# Fitting a nanobody to the helical face of a YbaB/EbfC protein

The nanobody covered a helical surface on a YbaB/EbfC family DNA-binding protein from a Streptosporangiales bacterium. One stretch of that surface was rich in acidic side chains, while the other mixed charged groups with small and nonpolar ones. All structures and outcomes here are computer predictions, and none was measured.

Target: MSALDDLQTKAQAARDALDTPEGVVSELDSETGDVAGRFVALGSETPAQVLQQAGSDALTRAREYLVQARGALDDYVAACEQAKGSGGD

Starting nanobody: QVQLVESGGGLVQAGGSLRLSCAASGFTFSSYIMHWYRQAPGKEREWVAAIGSSGSSTHYADSVKGRFTISRDNAKNTVYLQMNSLKPEDTAVYYCNVLVRLSSGEFEEYWGQGTQVTVSA

Predicted complex (target, then binder):
Amino acid sequence: MSALDDLQTKAQAARDALDTPEGVVSELDSETGDVAGRFVALGSETPAQVLQQAGSDALTRAREYLVQARGALDDYVAACEQAKGSGGD
Amino acid sequence: QVQLVESGGGLVQAGGSLRLSCAASGFTFSSYIMHWYRQAPGKEREWVAAIGSSGSSTHYADSVKGRFTISRDNAKNTVYLQMNSLKPEDTAVYYCNVLVRLSSGEFEEYWGQGTQVTVSA
């Protein structure tokens, strides 16, 4: 049905769009470590500690949430396929 | 058991090219974004590139943009990194990486053992 195709297409687009923020979060995590190292080199340990902690806590959680969201959209796409296949007889 | 196995590293002259491969197993490869990282001696591991689960979305660190191309073959469970116009600064061990959601609901990050790339001046 065109309606099921439309739902699946929109869900696939949403799932693919999650790749961008996961890539950005991974890059940000790497850059956070670099910036924290520069603060340490300048003797500014408090900003370095804040940045390192934020990178290990918040960015790790953000990446995990994005992986979970992608999996949920994959499940939805699979349900659309099942609905298409179960309509036959 | 999740496994990531990198290959294709070697010694190459500046300006040369290499193609790295990462063979993946033990998870639903086509459901996950895949990453490449690298680590030069005495430096922290840095992110290099990512490719979305379908292969249509790619992202690169500024230092490699325009020179490196990430791709994947979901039928072979393999991700690739084509490295062109190599510079001595690209010398590093290259790792592929994935973050997997386990059936328990917990997350686990997996790394390969790495492949050495050495770019001579």

Numbering runs sequentially along each chain, without an antibody scheme. Every replacement was in the nanobody, and each step was built on and compared with the current lead, initially the starting design.

## The three CDR loops

Step 1 combined Ser53→Gln and His59→Leu in CDR2, and ranked far worse. Ser53 had hydrogen-bonded to the target's Arg15 and, through its backbone, Asp19, while His59 lay against target Asp19, Thr20 and Gly23. The variant had no reliable pose, so neither replacement could be singled out.

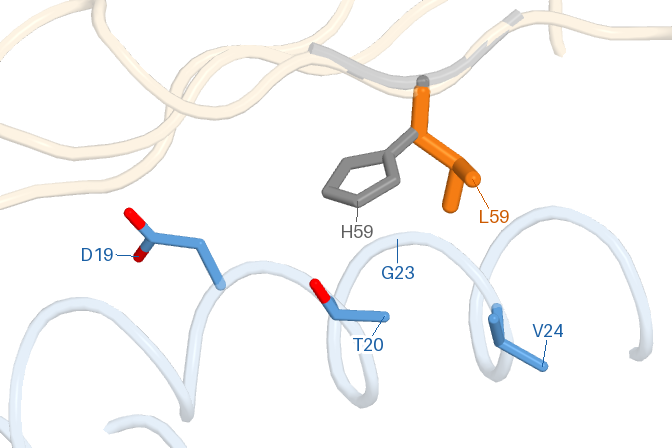
His59→Leu is overlaid on the earlier pose near target Asp19, Thr20 and Gly23, with the old side chain gray, the new one orange and target residues blue. The close-ups each come from a single predicted structure, whose polar contacts are dashed; some don't hold up in repeat predictions, and the text doesn't count them.

In step 2, Ile33→Ala in CDR1 and Leu99→Ala in CDR3 were predicted to impair binding severely. Ile33 had rested on the target's Asp19, Glu22 and Arg70, and Leu99 on its Arg63, Glu64 and Val67. No convincing complex emerged, plausibly because both patches lost nonpolar bulk at once.

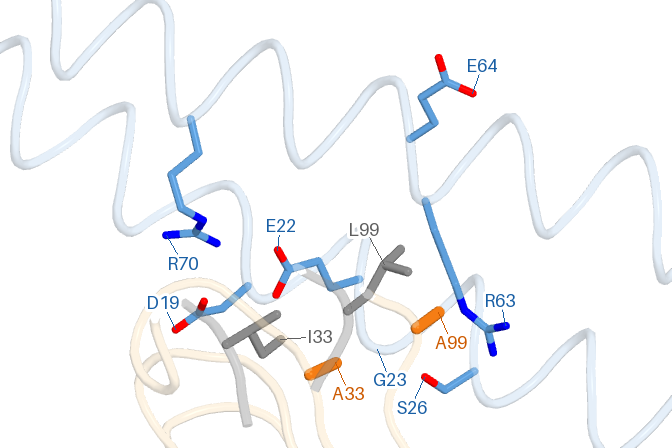
Ile33→Ala and Leu99→Ala are shown with target Asp19, Glu22, Arg63, Glu64 and Arg70.

Step 3, Arg101→Leu in CDR3, was expected to reduce affinity sharply. Arginine had leaned on the target's Gln68, and with leucine the nanobody could not be placed with confidence. The site may need arginine's reach or its charged, hydrogen-bonding tip.

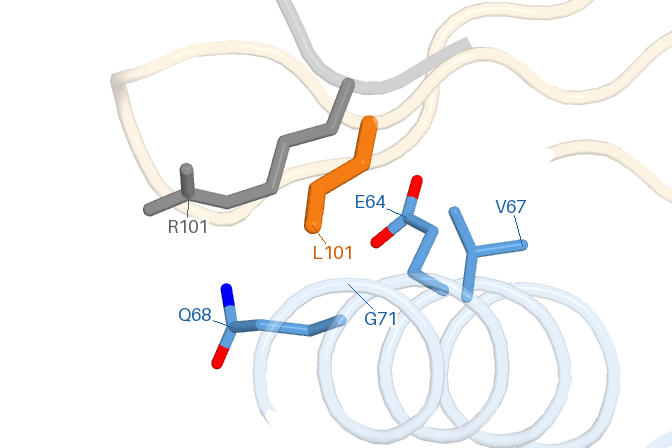
Arg101→Leu is overlaid on the earlier pose beside target Val67, Gln68 and Gly71.

Ala50→Thr in CDR2 and Phe107→Tyr in CDR3, step 4, ranked much worse. Ala50 had grazed the target's Gly23, and Phe107 had covered its Glu64 and Val67. Both replacements added polar bulk, but without a dependable pose, crowding remained only a guess.

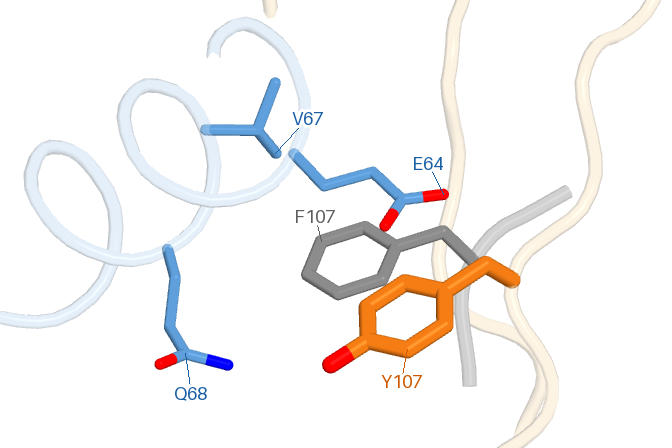
Phe107→Tyr is overlaid on the earlier pose near target Glu64, Val67 and Gln68.

## CDR3 and its neighbours along the Arg63–Gln68 stretch

Step 5, Glu109→Tyr in CDR3, left the ranking essentially unchanged and was not kept. A salt bridge to the target's Arg63 gave way to glancing contact with its Thr60, Arg63 and Glu64. New hydrogen bonds from the nanobody's Ser30 backbone to target Arg15, and from its Ser31 to target Asp74, may have compensated.

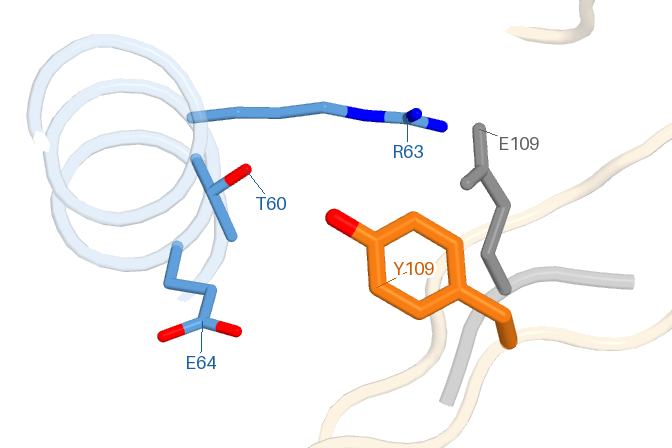
Glu109→Tyr is shown with target Thr60, Arg63 and Glu64.

Phe107→Met, step 6, was expected to enhance affinity greatly and became the current lead. The side chain shifted from the target's Glu64 and Val67 to its Val67 and Gln68. Methionine is hydrophobic but flexible, and probably followed the helix better than a rigid ring. Across the interface, the nanobody's Ser53 and His59 gained hydrogen bonds to target Asp19 and Glu27, respectively, suggesting that the whole domain had settled differently.

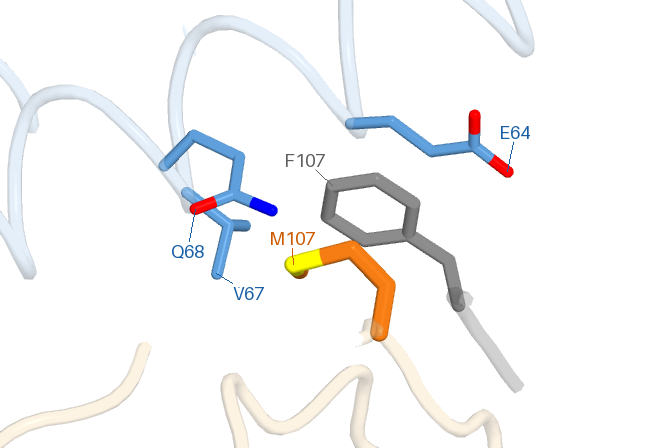
Phe107→Met is shown with target Glu64, Val67 and Gln68.

Step 7 paired Ser57→Asp in CDR2 with Asn97→Val in CDR3, and was expected to hurt badly. Asp57 gained hydrogen bonds to the target's Thr20, but put a negative charge against its Asp19. Val97 lost asparagine's hydrogen bond to target Arg63. Either cost could have outweighed the new bonds.

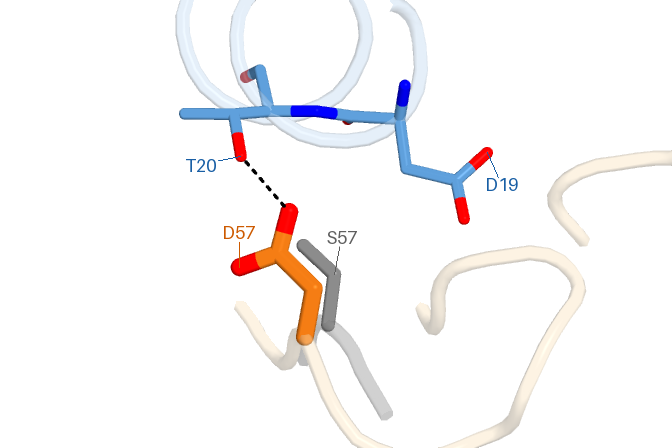
Ser57→Asp is shown beside target Asp19 and Thr20.

In step 8, Tyr32→Asn in CDR1 and Val100→Leu in CDR3 ranked better, and both were carried forward. Tyr32 had rested on the target's Val67, whereas Asn32 only brushed its Arg70. Leu100 just reached target Val67, where valine had made no lasting contact. The benefit may have been indirect, since the nanobody's Ile33 gained contact with target Asp19 and its His35 hydrogen-bonded to target Glu22.

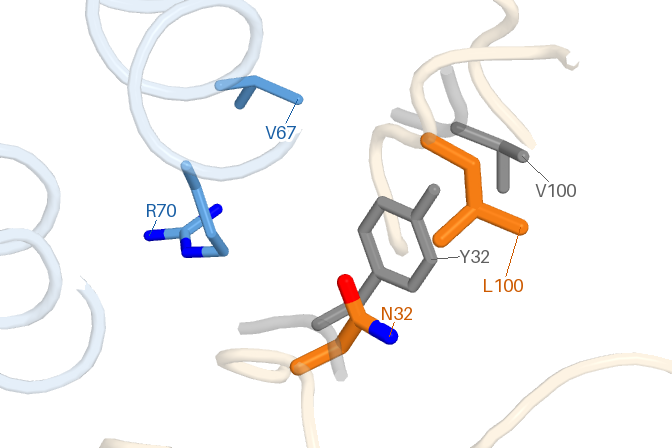
Tyr32→Asn and Val100→Leu are shown with target Val67 and Arg70.

Step 9 brought Ser31→Tyr in CDR1 and Leu99→Glu, and predicted binding fell steeply. Tyr31 kept a backbone hydrogen bond to the target's Arg15 and added one to its Arg70. Glu99 formed a salt bridge with target Arg63 but left Glu64 and Val67, and the contacts just gained by the nanobody's Ile33 and His35 disappeared. An ion pair may have been a poor trade for leucine's broad packing.

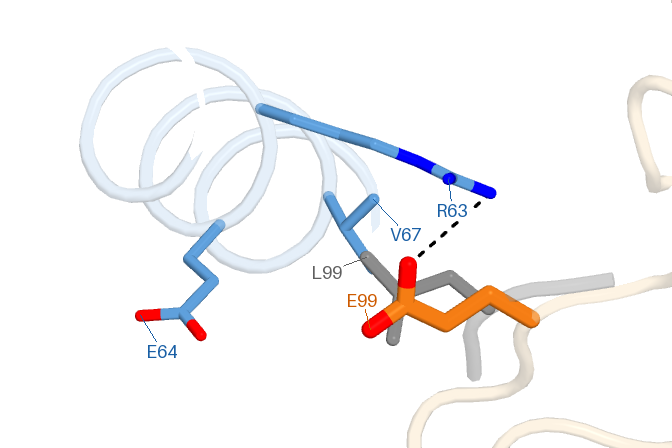
Leu99→Glu is shown with target Arg63, Glu64 and Val67.

Gly52→Val in CDR2 with Asn97→Ser, step 10, ranked far below the current lead. Val52 pressed on the target's Asp19, which glycine had only skimmed, and the nanobody's Ile33 lost its contact there. Ser97 made no bond to target Arg63. This echoed step 7, although position 97 was never changed alone.

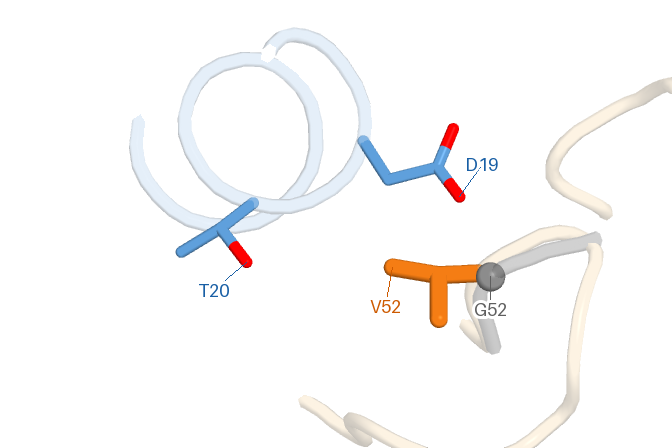
Gly52→Val is shown beside target Asp19 and Thr20.

## The Gln68–Asp75 end of the site

Step 11, Leu99→Phe with Arg101→Pro, was predicted to impair binding heavily. Of leucine's target partners, Phe99 retained only Arg63. In the current lead, Arg101 hydrogen-bonded to the target's Gln68 and Gly71 backbone and formed a salt bridge with its Asp75. Proline sat against target Val67, Gln68 and Gly71 but could supply none of those bonds.

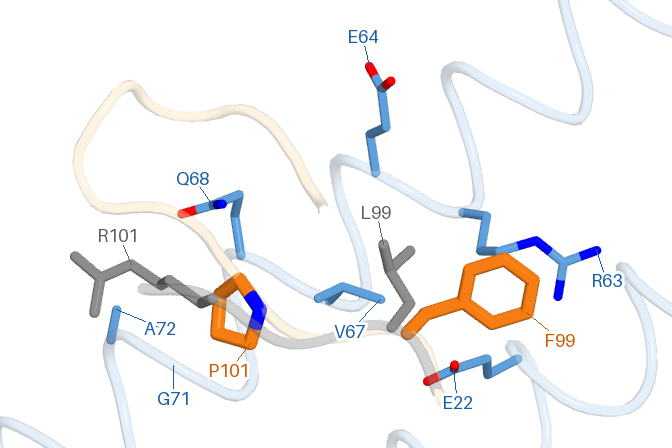
Arg101→Pro and Leu99→Phe are shown with target Arg63, Val67, Gln68 and Gly71.

Arg101→Tyr alone, step 12, ranked worse. The ring still lay on the target's Gln68 and Gly71, but arginine's hydrogen bonds and salt bridge were gone, as was a backbone bond from the nanobody's Gly105 to target Gln68. Together with the leucine and proline variants, this suggested that packing could not substitute for the guanidinium group.

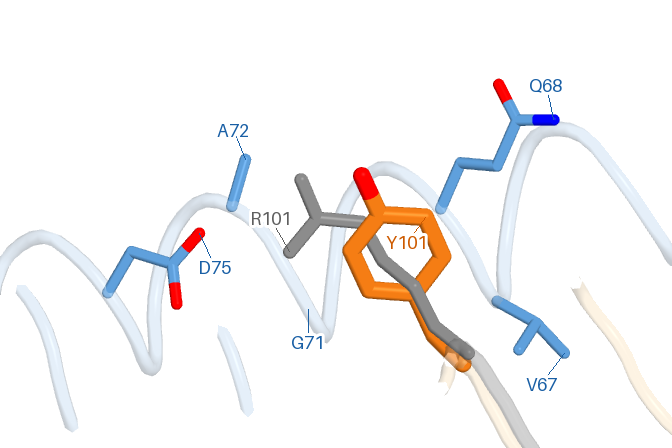
Arg101→Tyr is shown with target Gln68, Gly71 and Asp75.

## The rim and the centre

In step 13, Ser31→Thr and Glu109→Gln were expected to reduce affinity. Thr31 preserved the backbone bond to the target's Arg15, while Gln109 turned the salt bridge with target Arg63 into a hydrogen bond. Lost charge was a possible cause, but uncharged tyrosine had been tolerated in step 5, so the contacts did not settle it.

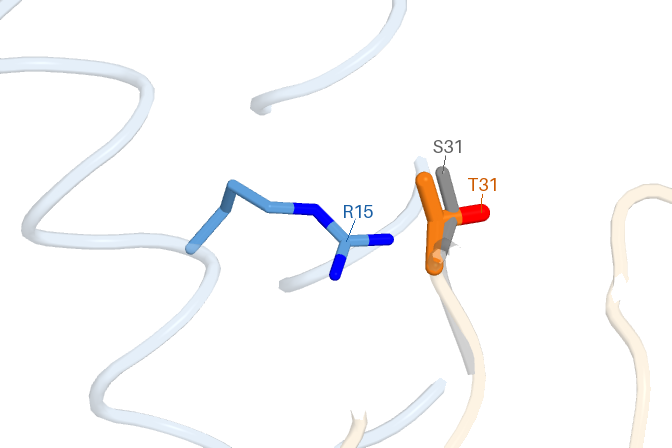
Ser31→Thr is shown next to target Arg15.

Step 14, His59→Lys with Leu99→Tyr, ranked far worse. Lys59 replaced a hydrogen bond to the target's Glu27 with a salt bridge, and Tyr99 kept leucine's partners while hydrogen-bonding to target Glu64. However, the nanobody's His35 and Arg101 lost their bonds to target Glu22 and Gln68, respectively. Attractive local contacts may have come at the expense of overall fit.

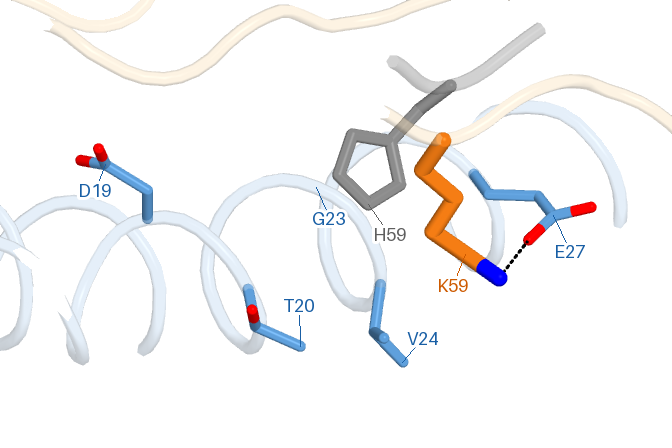
His59→Lys is shown with target Gly23, Val24 and Glu27.

Gly52→Lys and Leu99→Ile, step 15, were expected to hurt considerably. No trustworthy pose remained. Lysine might have crowded the spot where glycine skimmed the target's Asp19, or isoleucine's earlier branching might have spoiled the fit over target Arg63, Glu64 and Val67.

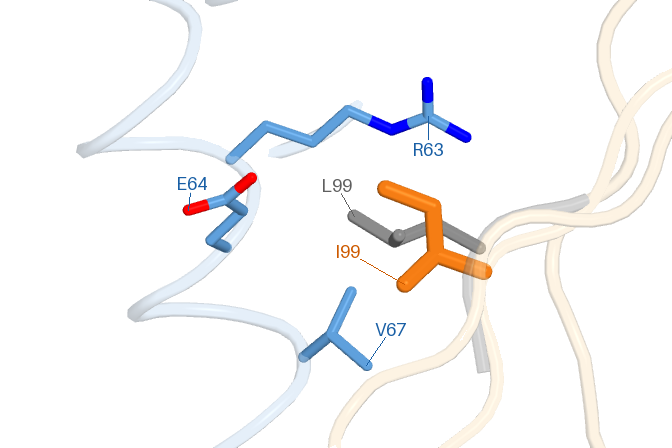
Leu99→Ile is shown with target Arg63, Glu64 and Val67.

Step 16 combined Ile33→Ser with Leu99→Ala and was predicted to impair binding. Ser33 exchanged packing against the target's Asp19 and Glu22 for a hydrogen bond to Asp19. Ala99 scarcely reached target Arg63 and Val67, and the nanobody's Met107 lost contact with target Gln68. As in step 2, shrinking both side chains probably left too little packing.

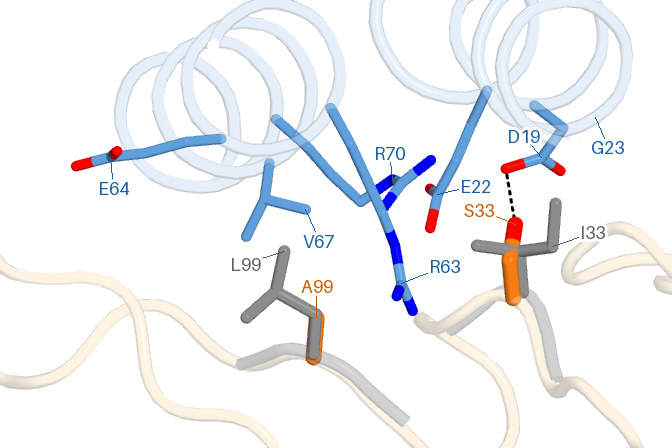
Ile33→Ser and Leu99→Ala are shown with target Asp19, Glu22, Arg63 and Val67.

## CDR1 and the base of CDR3

Step 17, Ile33→Val with Glu109→Tyr, was predicted to improve binding and became the current lead. Valine kept isoleucine's contacts with the target's Asp19 and Glu22. Tyr109 gave up the salt bridge to target Arg63 but lay against Glu64 and hydrogen-bonded to it. At target Glu27, the nanobody's His59 let go and its framework Lys65 formed a salt bridge, though its Asp62 also came unfavorably close. Tyrosine had been neutral in step 5, so the gain could reflect valine, the intervening replacements or their combination.

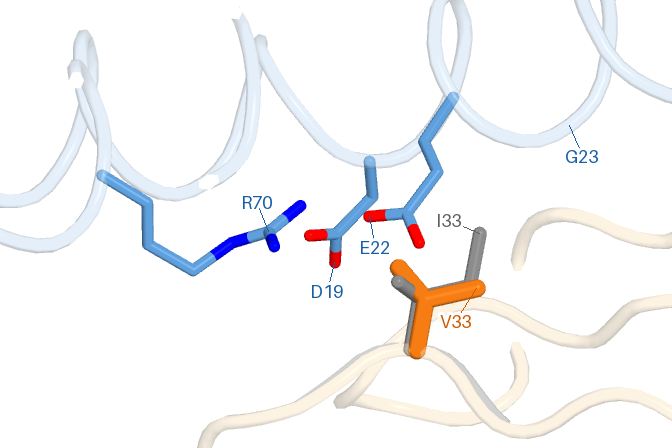
Ile33→Val is shown with target Asp19, Glu22, Gly23 and Arg70.

With Ser31→Lys in step 18, the design ranked about the same, and the replacement was not kept. The backbone bond to the target's Arg15 persisted, and lysine added side-chain contact with it. Serine, tyrosine, threonine and lysine all made that bond, consistent with it needing no particular side chain.

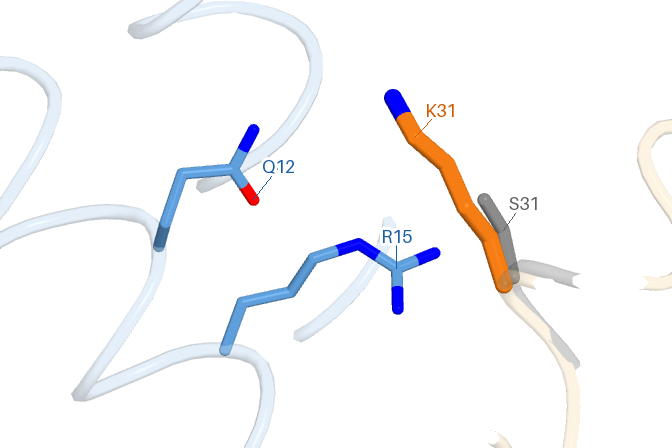
Ser31→Lys is shown near target Gln12 and Arg15.

Val33→Leu and Tyr109→His, step 19, were expected to reduce affinity substantially. Leu33 still met the target's Asp19 and Glu22, but His109 lost the hold on target Glu64 and only grazed Arg63. The nanobody's His35 and Asn97 also lost their bonds to target Glu22 and Arg63, respectively, suggesting a disturbance of the central polar network.

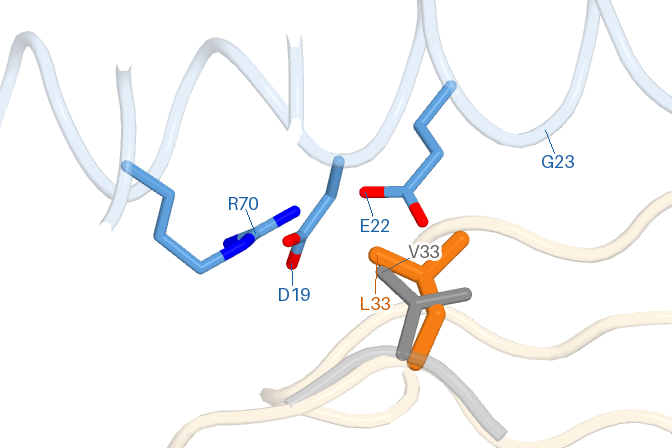
Val33→Leu is shown with target Asp19, Glu22, Gly23 and Arg70.

## The complete interface

The best design came from step 17 and carried Tyr32→Asn, Ile33→Val, Val100→Leu, Phe107→Met and Glu109→Tyr. It ranked far better than the start, with a confidently predicted interface.

Final nanobody: QVQLVESGGGLVQAGGSLRLSCAASGFTFSSNVMHWYRQAPGKEREWVAAIGSSGSSTHYADSVKGRFTISRDNAKNTVYLQMNSLKPEDTAVYYCNVLLRLSSGEMEYYWGQGTQVTVSA

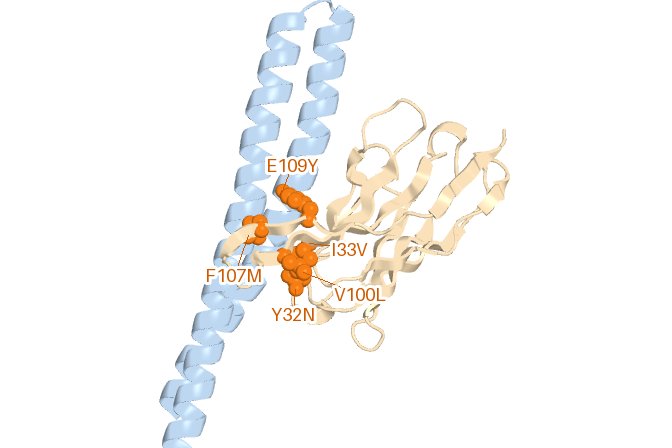
The final complex is shown with the target pale blue, the nanobody pale orange and side chains that differ from the start as orange spheres.

## What this target wants from a binder

The predictions favor aliphatic cover over the target's Val67, provided by the nanobody's Leu99 and flexible Met107. They also favor Arg101, whose long, positive side chain reached target Gln68, Gly71 and Asp75. The evidence was clearest for positions 101 and 107, which were changed alone. Every design that replaced Leu99 ranked worse, but each carried a second replacement.

Around that patch, the modelled interface favors hydrogen-bonding partners: the nanobody's His35, Tyr37 and Asn97 for target Arg63, His35 also for Glu22, and Tyr109 for Glu64. On the acidic stretch, it favors a compact, branched hydrophobic residue at nanobody position 33 and small ones at 52 and 53, with framework Trp47 and Lys65 meeting target Glu27.

The predictions argue against giving up Arg101's polar tip and, more tentatively, against adding bulk or negative charge beside target Asp19 or removing the nanobody's bond from Asn97 to target Arg63. They do not favor a new salt bridge or hydrogen bond that comes at the cost of existing packing.